Side-chain changes in a minibinder designed against a ribonuclease P protein

The target is the protein component of ribonuclease P from Porphyromonas: MLRHTLGKEERIYLRSELQQLFASRGSFVCYPFRVIYHQLTRQEEHLKMMVSVPKRRLKRAVDRNRIKRLTREAFRLHKEELLDHLPAEHTLLIGYIYVGEGVKGHKSVTRGVTEALTKLSKLYDEGAQVD

The starting design is a helical minibinder of 82 residues: PSADELLDKLLSAMFEYYNNNKEKFKGLDVEEAAQKVADEAIDEVIDELKEEGYSDDQIYFVARFVLENHLIDYVRRERAKQ

The predicted pose of the binder on its target:
Amino acid sequence: MLRHTLGKEERIYLRSELQQLFASRGSFVCYPFRVIYHQLTRQEEHLKMMVSVPKRRLKRAVDRNRIKRLTREAFRLHKEELLDHLPAEHTLLIGYIYVGEGVKGHKSVTRGVTEALTKLSKLYDEGAQVD
Amino acid sequence: PSADELLDKLLSAMFEYYNNNKEKFKGLDVEEAAQKVADEAIDEVIDELKEEGYSDDQIYFVARFVLENHLIDYVRRERAKQ
């Protein structure tokens, strides 16, 4: 299996997953994202993610879809940084909520995604309470 | 406010909007149509949802979930009935 792929199973698609992430107390900012996260007992997937771009941030659907695609691409390419630190008994749900001004480019989106992955990895390395 | 209640409200709003406005979207592919339906349905209900206590971020987060996991498939199925 290619480690840089983002399959359907790595998307958040169950109502229970949505509810748990929505109710999560875990969040931080890695501009241009506010990142929310929630830990589950291990599912088949190790990591699952979702991207949201509120209309107040980007009025045009084409711009919102561009940010979504860039975010998913950056996640797909860099998720190993977190996977290598995530305990086998856990699954982590991650939500990326766009808070940028205007349409950020590939470099800014990639930096925000990777900084978030690094921060989550450090939480597990330091033994911090994730959930 | 709960994510489950918000999800149900957004599902209903989006499905009803599409059902009542199908001709408006005929020239668009399935994903383009679904995105526009979601945008326009949200515009109709967003003030009411905010009055019920949902934040802008919550509404668009759950709306993205509904779009990607329900609405696109719904539009595809409804068009296949033609």
């Amino acid at each position: 299996m290619l480690r840089h792929t983002l399959g359907k199973e790595e998307r958040i698609y169950l109502r229970s997953e949505l509810q748990q992430l929505f109710a999560s107390r875990g969040s931080f900012v890695c501009y241009p994202f506010r990142v929310i996260y929630h830990q589950l007992t291990r599912q088949e997937e190790h990591l699952k993610m979702m991207v949201s771009v509120p209309k107040r941030r980007l009025k045009r659907a084409v711009d919102r879809n561009r940010i979504k695609r860039l975010t998913r691409e950056a996640f797909r390419l860099h998720k190993e940084e977190l996977l290598d630190h995530l305990p086998a008994e856990h699954t982590l749900l991650i939500g990326y909520i766009y808070v940028g001004e205007g349409v950020k480019g590939h470099k800014s989106v990639t930096r925000g995604v990777t900084e978030a992955l690094t921060k989550l990895s450090k939480l597990y390395d330091e033994g911090a309470q994730v959930d | 406010p709960s994510a489950d209640e918000l999800l149900d409200k957004l599902l209903s709003a989006m499905f009803e909007y599409y059902n009542n406005n199908k001709e408006k979207f005929k020239g668009l592919d399935v994903e383009e149509a679904a995105q526009k339906v979601a945008d326009e349905a949200i515009d109709e209900v967003i003030d009411e949802l905010k009055e019920e206590g949902y934040s802008d971020d919550q509404i668009y987060f759950v709306a993205r979930f509904v779009l990607e996991n329900h609405l696109i498939d719904y539009v595809r199925r409804e068009r296949a009935k033609q």

The site centres on a largely nonpolar patch of the target, where helical L18, L21 and F22 meet the strand residues I36, M50, S52 and I97, beside a loop carrying I12, Y13 and L14. Around it lie the basic residues R11, R15, R34, K55, R56, R64, K68 and R72. The binder lays its third helix across the patch, with its first and second helices touching the margins.

All structures and binding outcomes described here are computed predictions, and none comes from an experiment. Each candidate is made from, and compared with, the best design so far, called the parent sequence.

Introducing Y60N/F65Y into the binder sharply lowers its predicted affinity for the target. In the parent's third helix, Y60 lies against target P54 and K55 and hydrogen-bonds through the backbone to S52, while F65 rests on target I12, Y13, L14, L18 and M50. The candidate has no reliable bound structure. Removing one ring and adding a hydroxyl to another in greasy surroundings could each be costly, and their effects cannot be separated.

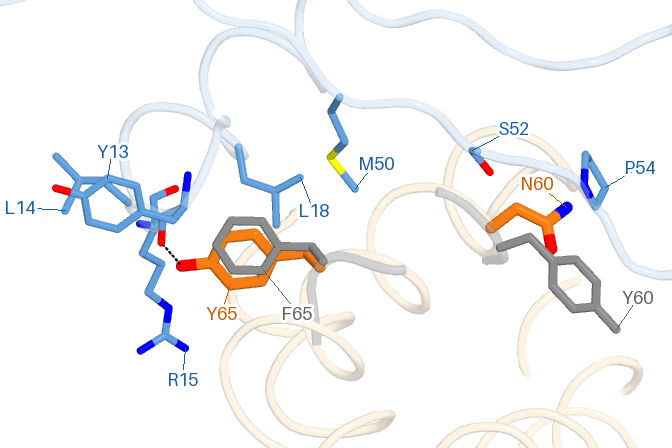
Y60N/F65Y near target Y13, L18, M50, S52 and P54, with old side chains in gray, new ones in orange and target residues in blue. The close-ups each come from a single predicted structure, whose polar contacts are dashed; some don't hold up in repeat predictions, and the text doesn't count them.

Carrying D56I, the binder is predicted to be weaker than the parent sequence. D56, in the third helix, both packs against target R56 and forms a salt bridge with it. Isoleucine preserves the packing but has no charge, and binder D57 also loses touch with target I97. The missing ion pair is the likeliest cause.

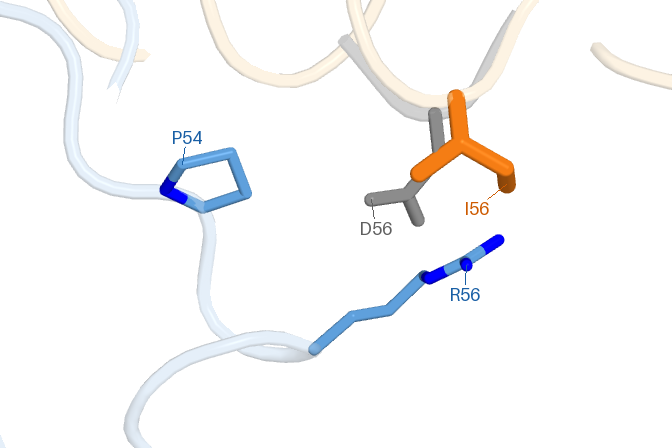
D56I beside target P54 and R56.

Put simply, D39E makes the binder stick far less tightly in the model. D39, in the second helix, forms a salt bridge with target R64, whereas the glutamate variant cannot be placed on the target with confidence. Since the charge is unchanged, side-chain length may matter, though no contact confirms this.

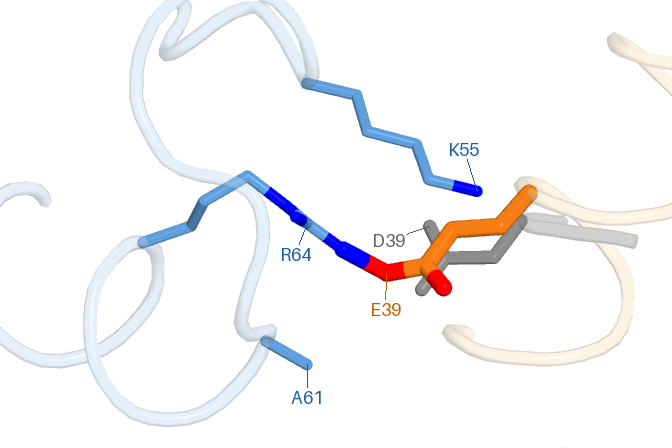
D39E with target K55, A61 and R64.

Introducing Q58N greatly reduces the predicted affinity. Q58 of the third helix packs against target F22, and no dependable complex emerges with asparagine. The shorter amide may fail to reach the ring, and it is also less favourable in a helix.

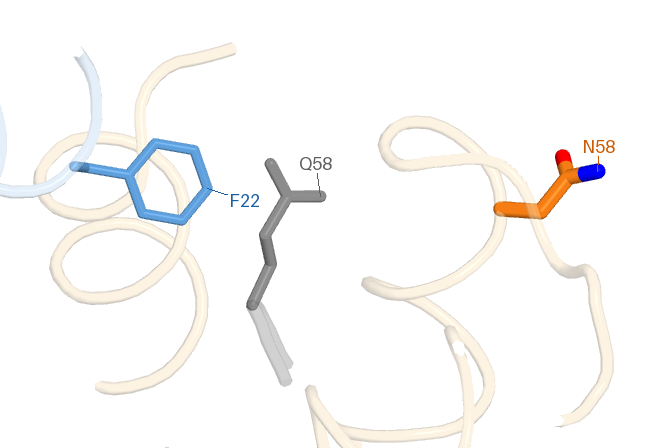
Q58N near target F22, with the variant laid onto the earlier design's pose.

With Q35R/N69T, the binder is expected to be much weaker than its parent. Q35, in the second helix, touches target A61. N69, in the third, hydrogen-bonds to target R11 and the backbone of I12 and leans on Y13. The candidate's binding mode is unresolved. Arginine brings positive charge to a basic surface and threonine removes the amide, so either could be responsible.

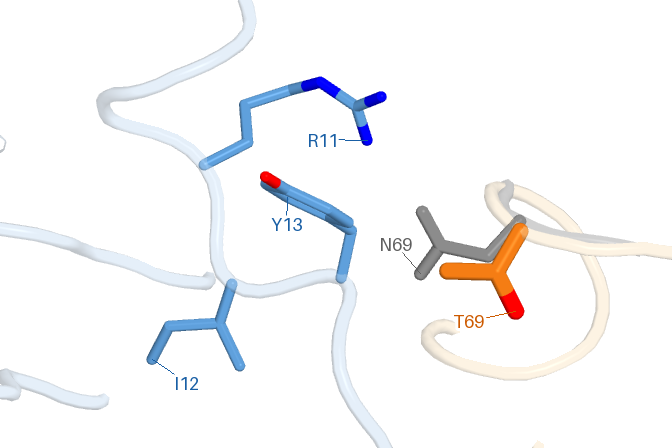
N69T by target R11, I12 and Y13, with the variant laid onto the earlier design's pose.

The mutation D4S makes the modelled binder stick more tightly. In the first helix, D4 forms a salt bridge with target R15 and a hydrogen bond with Q19, while serine only grazes them. The contacts therefore do not explain the gain. D4S is carried forward into the parent sequence.

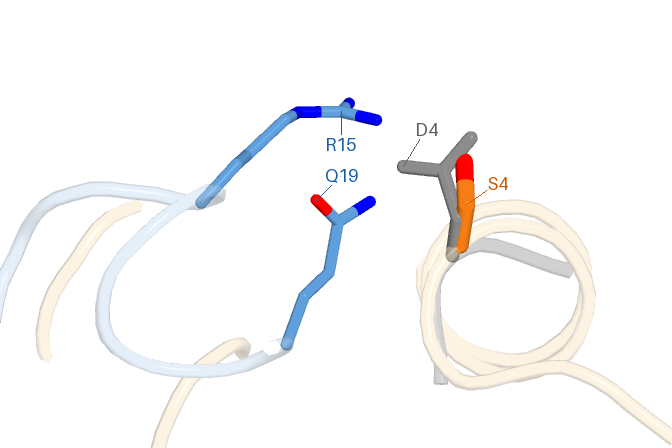
D4S beside target R15 and Q19.

Introducing L7Y causes a large fall in predicted affinity. L7, one turn further along the first helix, packs against target R15 and L18, and the tyrosine variant finds no convincing placement. The space between the helices may be too narrow for an aromatic ring.

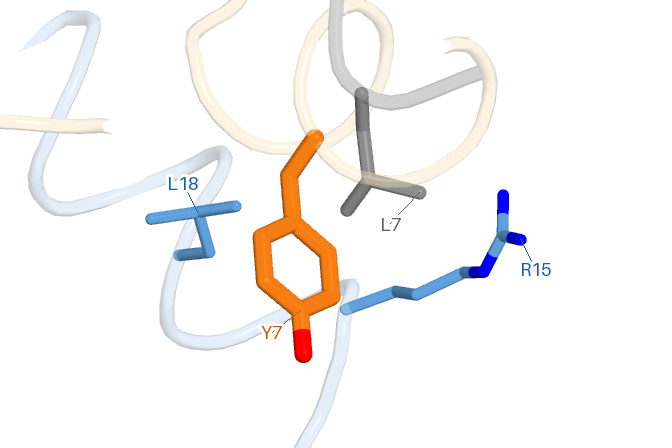
L7Y near target R15 and L18, with the variant laid onto the earlier design's pose.

Carrying L11W, the binder is probably weaker than the parent sequence, according to the prediction. L11 of the first helix only brushes target R15, and tryptophan makes no lasting contact with the target. Binder R64 also comes close to target R64, a pairing of like charges. The added bulk appears to buy nothing and may shift the fit.

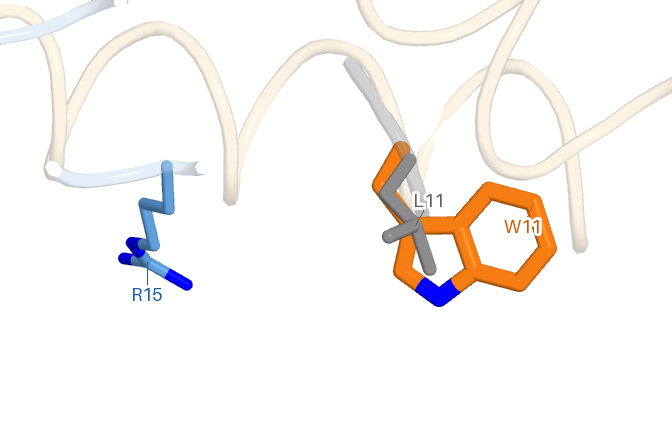
L11W near target R15.

In the model, D43E makes the binder hold the target far less tightly. D43, in the second helix, forms a salt bridge with target K55, and glutamate keeps it, so the contacts leave the loss unexplained. As at binder position 39, preserving the charge is not enough.

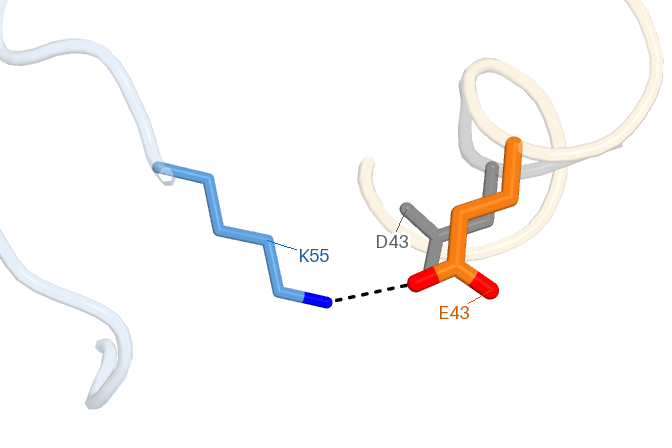
D43E facing target K55.

Introducing F61R lowers the predicted affinity steeply. F61 projects from the third helix into the pocket formed by target L18, L21, I36, M50, S52, G95 and I97. With arginine, the prediction settles on no trustworthy complex, plausibly because burying a charge among these mostly nonpolar residues is expensive.

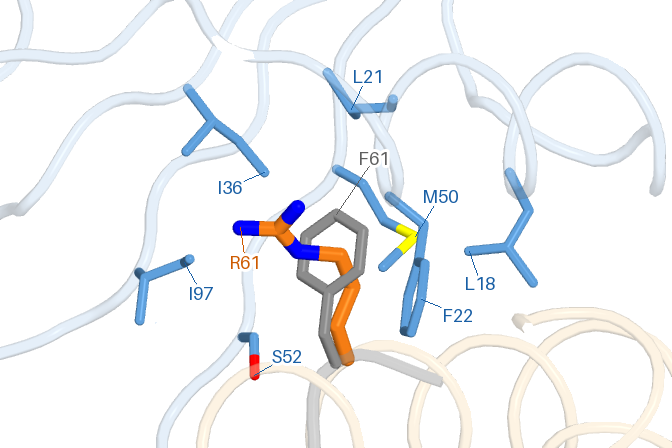
F61R among target L18, L21, I36, M50 and I97, with the variant laid onto the earlier design's pose.

Bearing E68Q, the binder is computed to be weaker than its parent. E68, in the third helix, forms salt bridges with target K68 and R72. Glutamine is similar in shape but neutral, and it gives up both for a glancing contact with target R11. Binder R64 now packs against target K68, and binder Q35 leaves target A61. The result suggests that this basic cluster rewards negative charge.

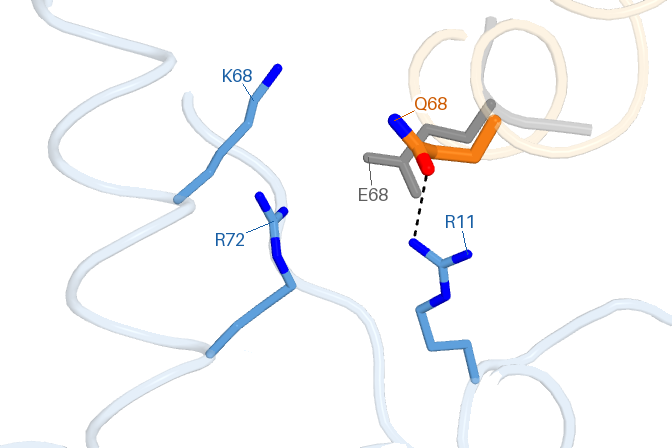
E68Q with target R11, K68 and R72.

Together, L7M/D43L make the predicted attachment much less tight. Methionine replaces the leucine resting on target R15 and L18, and leucine replaces the aspartate paired with target K55. No clear binding arrangement remains. The loss of the acid is a reasonable suspect, but neither mutation is tested alone.

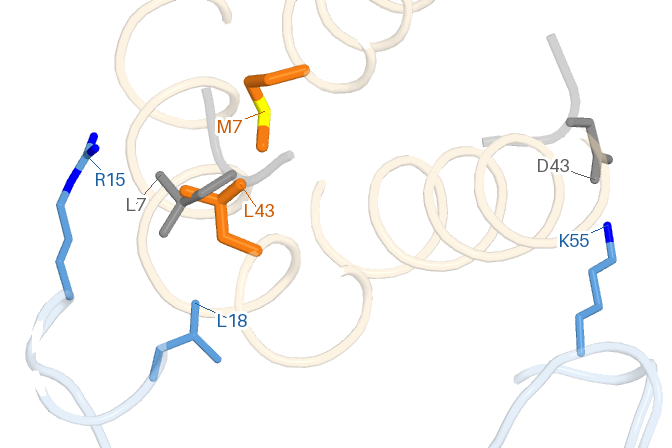
L7M/D43L near target R15, L18 and K55, with the variant laid onto the earlier design's pose.

Introducing L7A/Q35E raises the binder's predicted affinity. Alanine scarcely reaches target R15 and L18, but binder A3 gains packing on L18 and a backbone hydrogen bond with Q19, and binder S4 gains one with R15. E35 exchanges the contact with target A61 for a salt bridge to K68, while binder E68 loses its own bridge to that lysine and F61 loses contact with target G95. Closer seating of the first helix, the added acid, or both may account for the gain. Both mutations join the parent sequence.

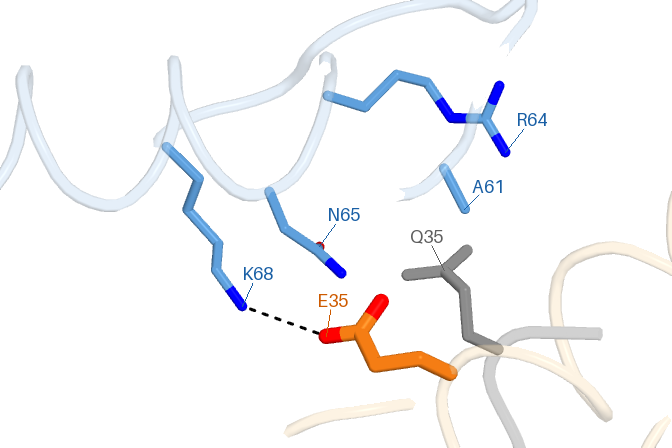
Q35E with target A61, R64, N65 and K68.

Carrying A3K, the binder is predicted to be far weaker than the parent sequence. A3, at the start of the first helix, sits against target L18, Q19 and F22. Lysine retains only the F22 contact, and binder S4 loses a hydrogen bond to target R15. Binder F61 gains contact with target F22 and G95, evidently without compensating. A long side chain seems to keep the helix from seating closely.

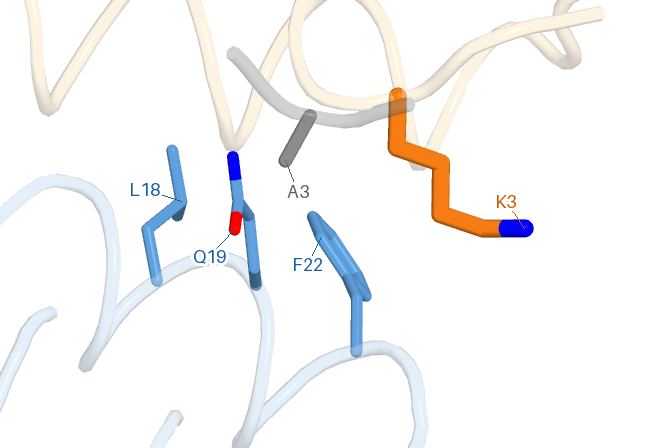
A3K against target L18, Q19 and F22.

Put simply, A3F makes the binder stick much less tightly in the prediction. Phenylalanine occupies the same close-set position by target L18, Q19 and F22, and the resulting complex is too uncertain to interpret. Since a charged and a nonpolar replacement both fare badly, size is the likely constraint.

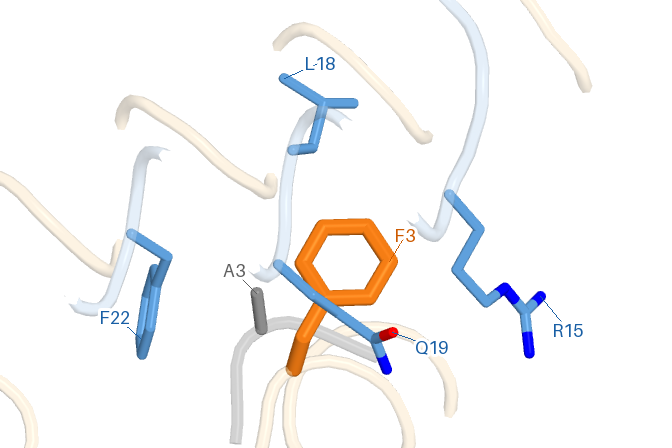
A3F by target R15, L18, Q19 and F22.

Introducing S2Q/N69Y greatly lowers the computed affinity. S2, just before the first helix, lightly touches target Q19 and F22, and glutamine grazes only Q19. Y69 packs on target I12 and Y13 and keeps the hydrogen bond to the I12 backbone, but loses the one to R11. Binder S4 also loses its hydrogen bonds to target R15. Both ends of the interface change, so the loss cannot be assigned to either mutation.

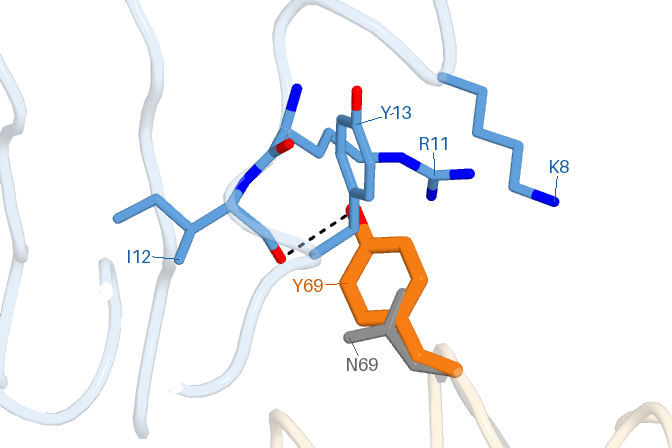
N69Y with target K8, R11, I12 and Y13.

With F61G/A63M, the binder is expected to be weaker than its parent. Glycine keeps the backbone hydrogen bond to target S52 but leaves the nonpolar pocket empty, while neighbouring position 63 has no persistent target contact with either residue. Binder S4 and Y60 lose their hydrogen bonds to target R15 and S52, respectively. Binder D57 picks up target S52 and I97, and E68 pairs with target R11, which may soften the loss. The vacated pocket is the probable cause, although the mutations come together.

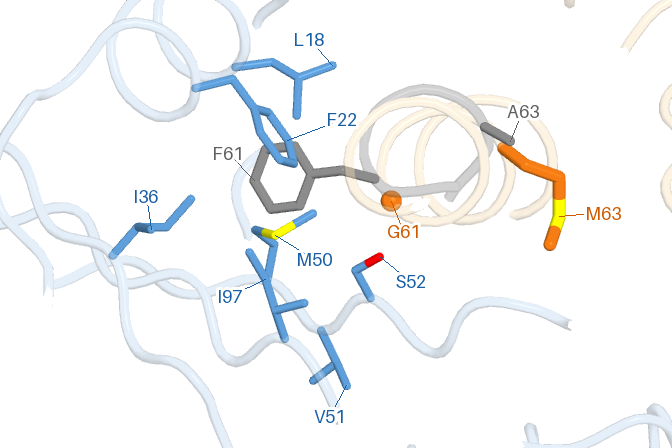
F61G/A63M near target L18, I36, M50, S52 and I97.

The mutation R64E makes the binder stick more tightly in the model. Binder R64, in the third helix, packs on target M50 but holds its positive charge close to target K68. Glutamate keeps the M50 contact, packs against K68, and forms salt bridges with K68 and R72. Turning repulsion into attraction plausibly explains the gain, and R64E enters the parent sequence.

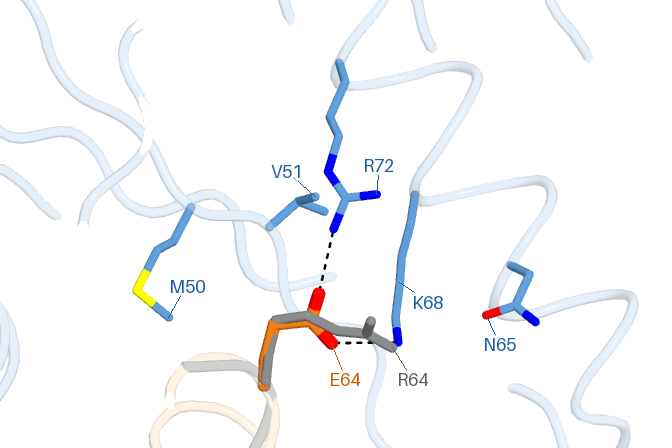
R64E with target M50, N65, K68 and R72.

Introducing F65L markedly lowers the predicted affinity, a large loss relative to the parent. Binder F65 spans target I12, Y13, L14, R15, L18 and M50, whereas leucine reaches only Y13, L18 and M50. Contacts also disappear between binder S4 and target R15, binder Y54 and target F22, and binder F61 and target I97. Nonpolar character alone seems insufficient without the breadth of the ring.

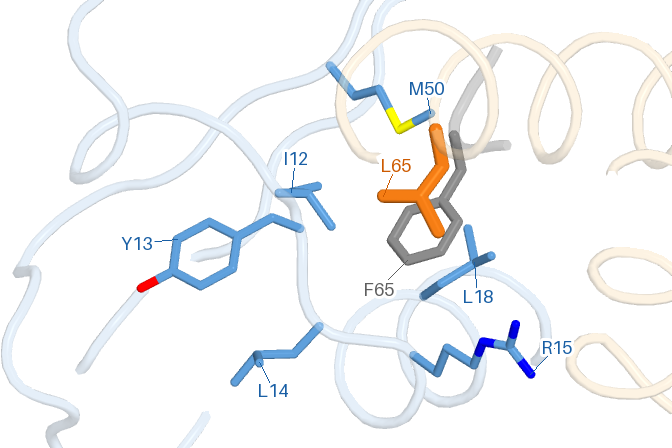
F65L among target I12, Y13, L14, R15, L18 and M50.

The best design overall carries D4S/L7A/Q35E/R64E. It is predicted to bind far better than the starting design, with a confidently modelled interface, and its sequence is: PSASELADKLLSAMFEYYNNNKEKFKGLDVEEAAEKVADEAIDEVIDELKEEGYSDDQIYFVAEFVLENHLIDYVRRERAKQ

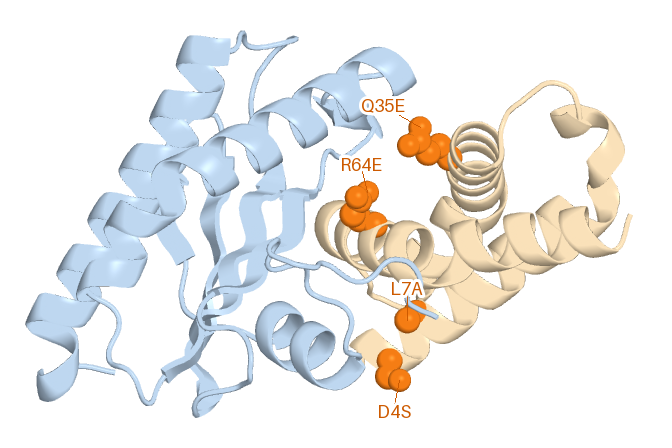
The final complex, with the target in pale blue, the binder in pale orange and the side chains that differ from the start as orange spheres.

Against this target, the predictions favor a nonpolar centre on the binder's third helix. F61 fills the pocket around target L18, L21, I36, M50 and I97, and F65 covers the adjoining loop, with arginine at 61 and leucine at 65 both strongly disfavored. Q58 and V62 lie against target F22. Y60 and N69 are worth retaining, although they are changed only alongside other mutations.

Around this centre, the predictions favor acids facing the target's basic rim. In the final model, binder D39 and D43 pair with target K55, D39 also with R64, D56 and D57 with R56, E64 with K68 and R72, and E68 with R72. Binder E35 ends up against target N65 without its earlier salt bridge, so its individual value is uncertain. Where the first helix meets target R15, L18, Q19 and F22, the favored residues are small: alanine at 3, serine at 4 and, on the evidence of a paired mutation, alanine at 7. The changes to avoid are bulk at binder positions 3, 7 and 11, positive charge near target K68, loss of the acids at 56 and 68, and even the seemingly conservative changes in length at 39, 43 and 58.